User: The target is a phage protein: MKTLTHEQYLALLYSQNVERQDYAVICPMCGTVQSARLLIQAGVAPDFGGAVRYLGFSCVGRFTGKGSPSVEKGKNHGCDWTLGGLLHCHVMVLEDPTGVKRPVFEPASPEQARELAARMGVIYE

The starting nanobody, numbered sequentially along its chain, is: QVKLQESGGGLVQPGESLTLSCAVSVRDFSNYNMGWYRQAPGKQREMVASININGYIVYLDSVKGRFTVSRDNTKNTVKLQMNSLKPEDTAIYYCNARYFDDGYIYQYWGQGTQVTVSS

Advisor: All structures and outcomes here are computed predictions, plausible but not measured.

User: What does tyrosine in place of the nanobody's Phe100 do?

Advisor: Phe100, in CDR3, lies against target Thr32, Leu38, Val60, Thr64, Asn76 and His77, and its backbone bonds to Lys66. The replacement is predicted to strengthen binding, so this mutant becomes the parent for further changes. Tyrosine keeps the Leu38, Val60, Thr64 and Lys66 contacts and hydrogen-bonds to the Asn76 backbone. That may outweigh losses nearby, including binder Asp101's salt bridge to target Lys66.

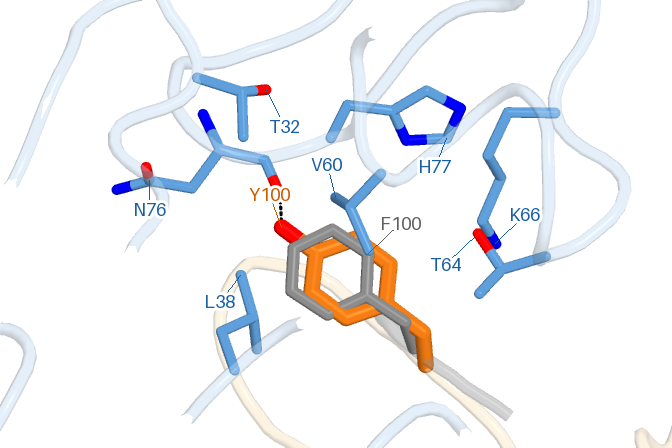
Tyrosine (orange) in place of Phe100 (gray), with target residues including Leu38, Val60 and Asn76 in blue. In every panel, a dashed line is a polar contact in that particular model; the text follows the consensus of the predictions, so the two can differ.

User: And phenylalanine in place of Ile105?

Advisor: This CDR3 isoleucine touches target Leu38, Gln41, Ala42 and Met120. Predicted binding weakens sharply, with no reliable bound arrangement. The ring may be too bulky for this helical surface.

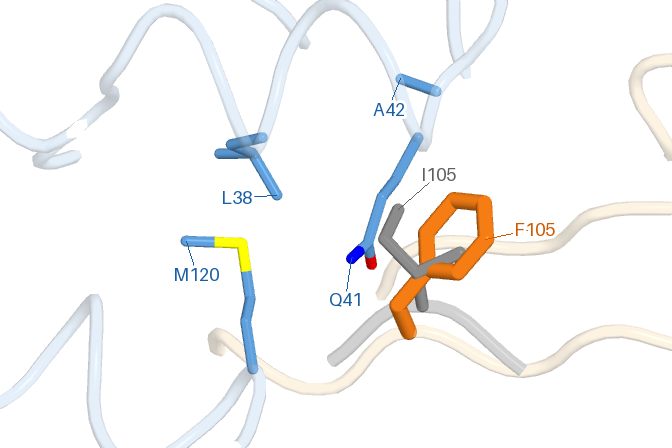
Phenylalanine in place of Ile105, with target Leu38, Gln41, Ala42 and Met120.

User: What about aspartate in place of Tyr56, with asparagine in place of Asp102?

Advisor: Tyr56, in CDR2, hydrogen-bonds to target Tyr54 and rests on Phe63; Asp102, in CDR3, grazes target Asn76 and His77. The pair is predicted to strengthen binding and is carried forward. Asp56 keeps the hydrogen bond but leaves Phe63, while Asn102 makes only faint contact. Elsewhere, binder Ile53 gains target Phe63, and binder Ser50 loses its bond to target Gly43. The nanobody seems to resettle, and neither replacement can be credited alone.

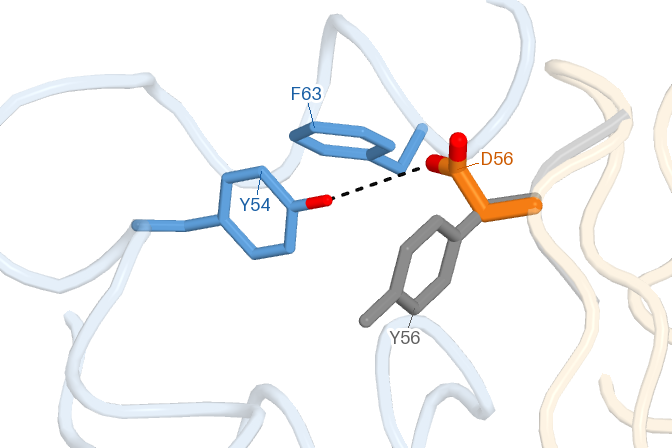
Aspartate in place of Tyr56, with target Tyr54 and Phe63 and the old binder laid onto the new pose.

User: Histidine in place of Arg98, plus aspartate in place of Tyr104?

Advisor: In CDR3, Arg98 bonds to the backbones of target Ile40 and Gln41 and touches Ala42, while Tyr104 leans on target Arg119. Together the replacements greatly weaken predicted binding, leaving no trustworthy pose. Histidine may be too short for arginine's bonds, but either change could be responsible.

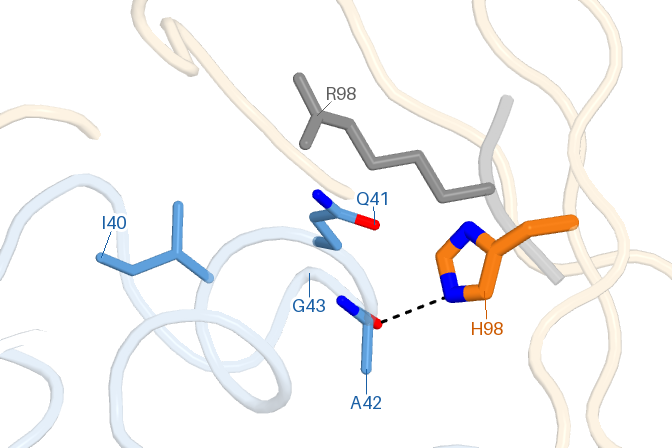
Histidine in place of Arg98, with target Ile40, Gln41 and Ala42.

User: How does aspartate fare in place of Tyr100?

Advisor: Tyr100 covers target Leu38, Val60 and Thr64 and bonds with Lys66 and Asn76. Binding is predicted to weaken severely, and the mutant cannot be placed with confidence. A short, charged group probably suits this largely nonpolar patch poorly.

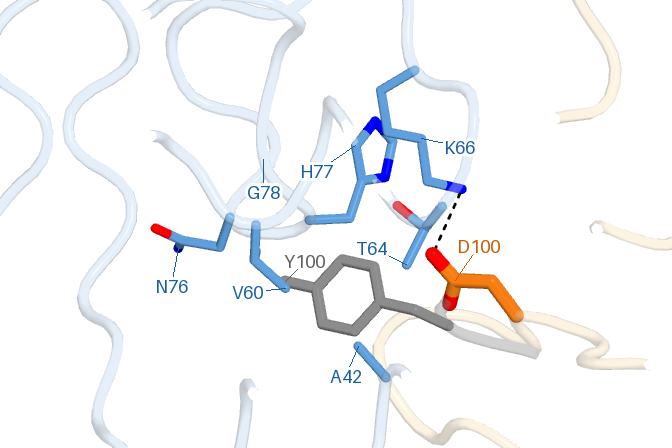
Aspartate in place of Tyr100, with target Val60, Thr64 and Lys66.

User: Lysine in place of Val58?

Advisor: Val58, in CDR2, sits against target Pro46. Lysine is predicted to weaken binding. It keeps that contact and adds a salt bridge to target Asp47, so the contacts alone do not explain the loss. Exposed salt bridges often yield little, because water competes for both charges.

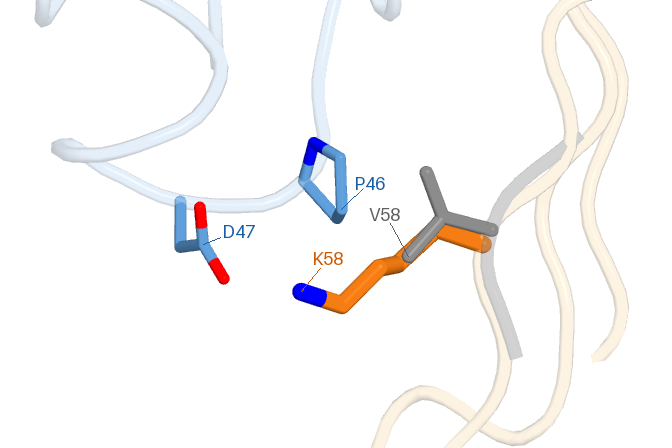
Lysine in place of Val58, with target Pro46 and Asp47.

User: What happens with asparagine in place of Tyr100?

Advisor: The parent's ring lies on target Leu38, Val60 and Thor64. Predicted binding becomes far weaker, with no dependable pose. Since asparagine is neutral, losing the ring probably matters beyond any effect of aspartate's charge.

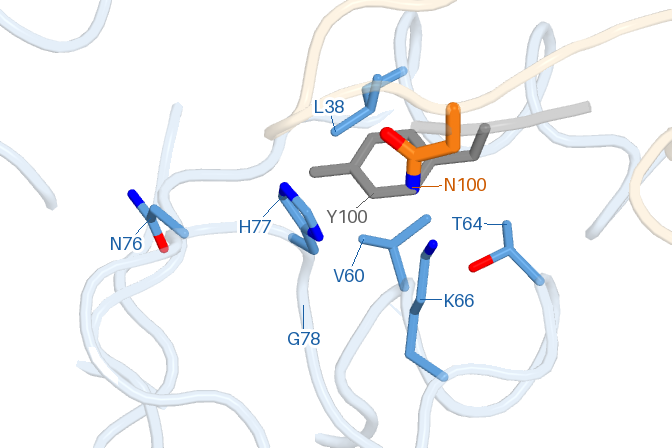
Asparagine in place of Tyr100, with target Leu38, Val60 and Thr64.

User: And lysine in place of both Asn33 and Ile105?

Advisor: Asn33, in CDR1, bonds to the backbones of target Ala42 and Phe63 and touches Gly43. Ile105 meets target Gln41, Ala42 and Met120. This mutant is predicted to bind much more weakly, and its placement is uncertain. Either site might reject a long, charged side chain.

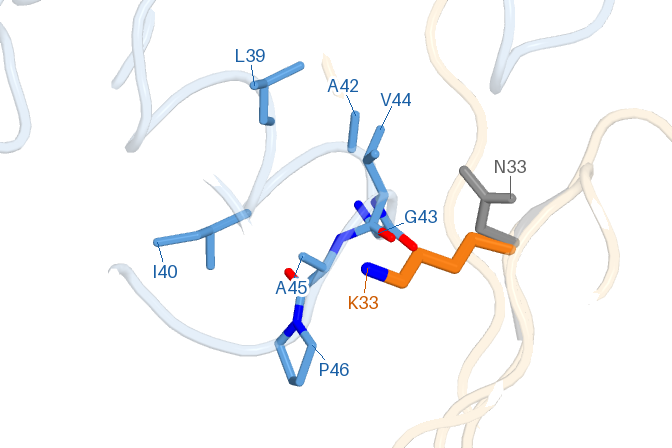
Lysine in place of Asn33, laid onto the earlier design's pose, with target Ala42, Gly43 and Val44.

User: What about phenylalanine in place of Tyr100?

Advisor: Besides its ring contacts, Tyr100 bonds to target Lys66 and the Asn76 backbone. The reversal strongly weakens predicted binding. Phenylalanine still touches target Leu38, Val60 and Thr64 but makes neither bond, suggesting that the hydroxyl helps hold the loop in position.

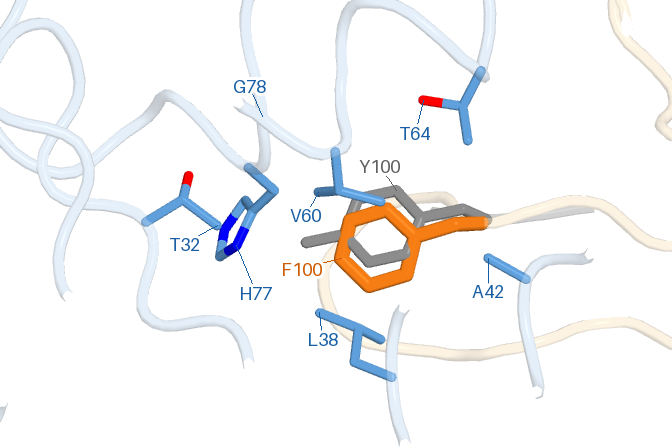
Phenylalanine in place of Tyr100, with target Leu38, Val60 and Thr64.

User: Valine in place of Ile53?

Advisor: Ile53, in CDR2, contacts target Phe63 and Thr64. Valine is predicted to strengthen binding, making this mutant the parent. It keeps both contacts, while binder Asn54 gains a bond to the target's Arg62 backbone and binder Ile105 reaches target Leu38. Some other contacts lapse, but the smaller side chain may let the surfaces fit better.

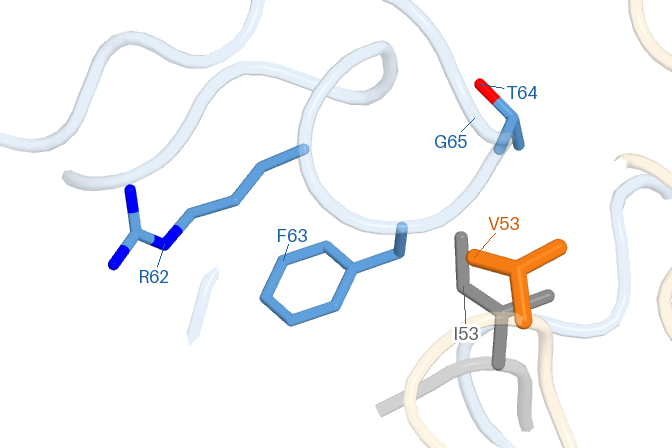
Valine in place of Ile53, with target Arg62, Phe63 and Thr64.

User: And glutamine in place of Val53?

Advisor: Valine rests on target Phe63 and Thr64. Modelled binding weakens with this replacement. Glutamine bonds to the Thr64 backbone and reaches Gly65 but leaves Phe63, and the nanobody loses its bonds to target Arg62 and Ile40. The longer side chain may shift the interface.

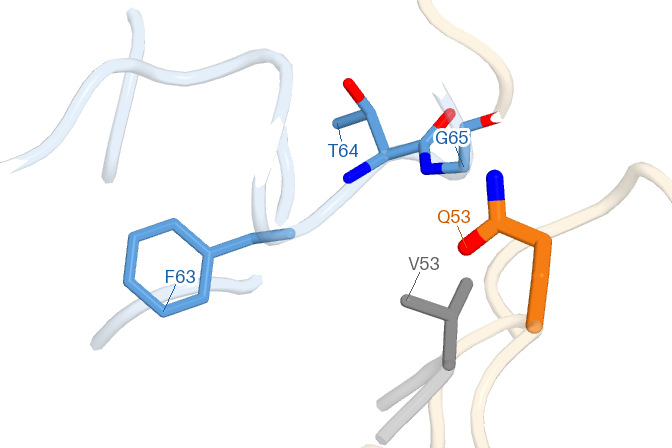
Glutamine in place of Val53, with target Phe63, Thr64 and Gly65.

User: Serine in place of Asn31, with glutamate in place of Asn102?

Advisor: Asn31, in CDR1, only brushes target Thr64 and Gly65; Asn102 hydrogen-bonds to target His77. The combination is predicted to weaken binding. Ser31 stays peripheral, while Glu102 lies against His77 and uses its backbone to bond with target Asn76 and Arg119. Binder Gly103 loses its Arg119 bond, and binder Asp101 regains its salt bridge. These contacts do not clearly explain the decline.

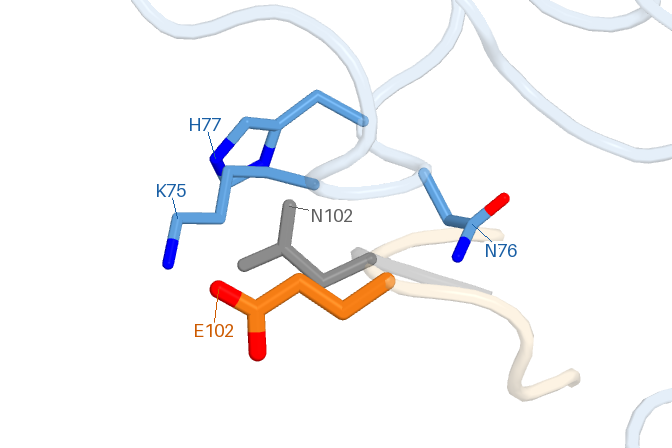
Glutamate in place of Asn102, with target Lys75, Asn76 and His77.

User: What does histidine do in place of Asn33?

Advisor: Asn33 bridges the backbones of target Ala42 and Phe63. Histidine is expected to weaken binding drastically, and no credible pose emerges. Its ring probably cannot fit where the small amide bonds.

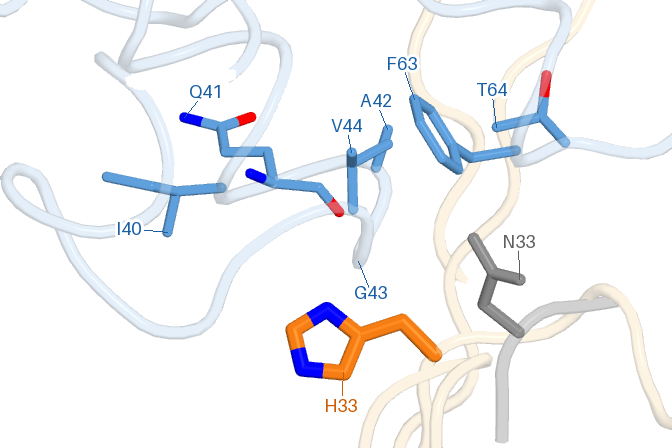
Histidine in place of Asn33, with target Ala42, Gly43 and Phe63.

User: Serine in place of Arg98, plus phenylalanine in place of Ile105?

Advisor: Arg98 bonds to target Ile40 and Gln41, and Ile105 sits among target Leu38, Gln41, Ala42 and Met120. Predicted binding is far weaker, without a reliable pose. Phenylalanine alone has a similar effect in an earlier parent, so serine's share is unknown.

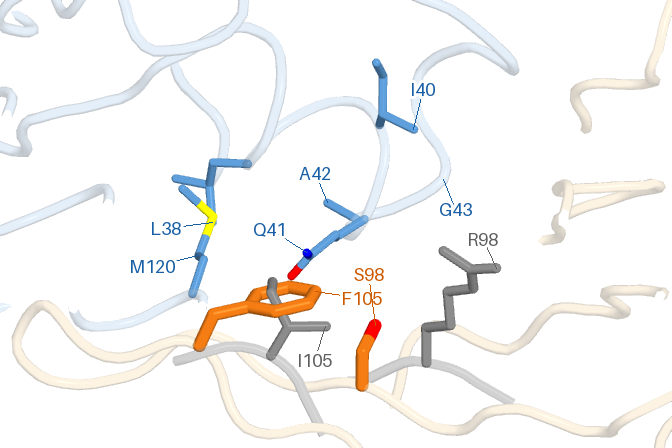
Serine in place of Arg98 and phenylalanine in place of Ile105, with target Leu38, Ile40, Gln41 and Met120.

User: How about threonine in place of Gln107?

Advisor: This CDR3 glutamine just skims target Gln41. Predicted binding is essentially unchanged, and the parent stays. Threonine makes no lasting target contact, so the position probably contributes little.

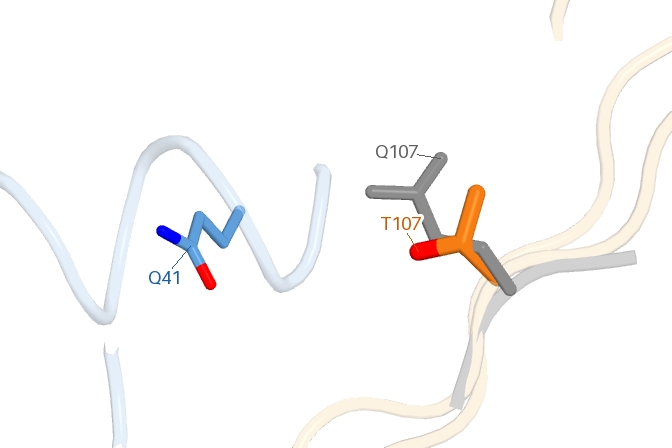
Threonine in place of Gln107, with target Gln41.

User: Glycine in place of Asn52, with phenylalanine in place of Tyr100?

Advisor: Asn52, in CDR2, lightly touches target Gly43 and Phe63, while Tyr100 covers its nonpolar patch and bonds to target Lys66 and Asn76. The pair weakens predicted binding. Gly52 has no stable contact, and Phe100 keeps the patch and Lys66 but loses Asn76. That fits a role for the hydroxyl, although glycine's effect is not isolated.

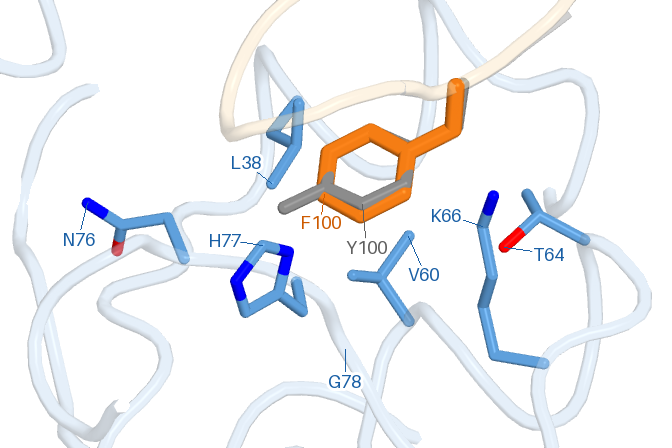
Phenylalanine in place of Tyr100, with target Val60, Lys66 and Asn76.

User: And glycine in place of Tyr100?

Advisor: The tyrosine spans target Leu38, Val60 and Thor64 and reaches Asn76. Removing it is predicted to weaken binding greatly, leaving the pose unresolved. Glycine offers nothing to cover the patch and may also loosen the loop.

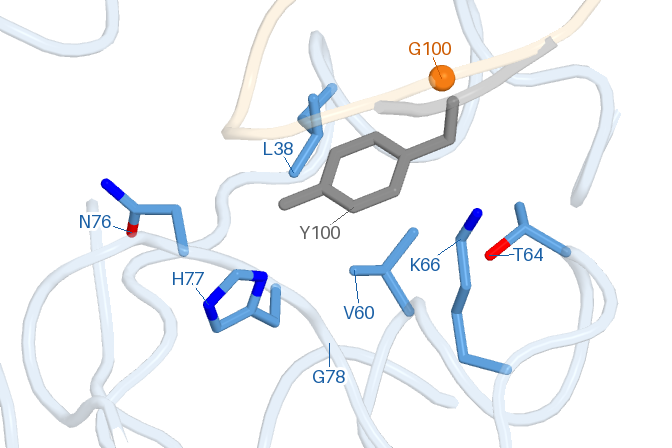
Glycine in place of Tyr100, laid onto the earlier design's pose, with target Leu38, Val60 and Thr64.

User: Which design comes out best?

Advisor: The best carries Val53, Asp56, Tyr100 and Asn102. It has a confidently modelled interface and is predicted to bind far more strongly than the start: QVKLQESGGGLVQPGESLTLSCAVSVRDFSNYNMGWYRQAPGKQREMVASINVNGDIVYLDSVKGRFTVSRDNTKNTVKLQMNSLKPEDTAIYYCNARYYDNGYIYQYWGQGTQVTVSS

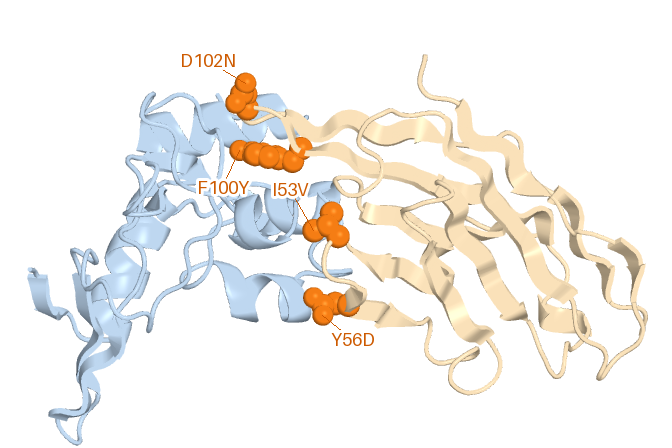
The final complex, with the target pale blue, the binder pale orange and changed side chains as orange spheres.

User: What does this target want from a binder?

Advisor: The predictions favor close nonpolar packing combined with hydrogen bonds to the target's backbone. Binder Tyr100 supplies both, covering target Leu38, Val60 and Thor64 while bonding to Asn76. They also favor a small amide at binder position 33, bridging target Ala42 and Phe63, and compact aliphatic side chains in the binder's Val53, Val58 and Ile105. Binder Arg98 appears useful for reaching the backbones of target Ile40 and Gln41, though it is never changed alone, and binder Asp56 and Asn102 are supported only as a pair.

On the binder, the predictions argue against losing the ring or hydroxyl at 100, adding bulk at 33 or 105, and putting long polar side chains at 53 or 58, even when these offer a new hydrogen bond or salt bridge.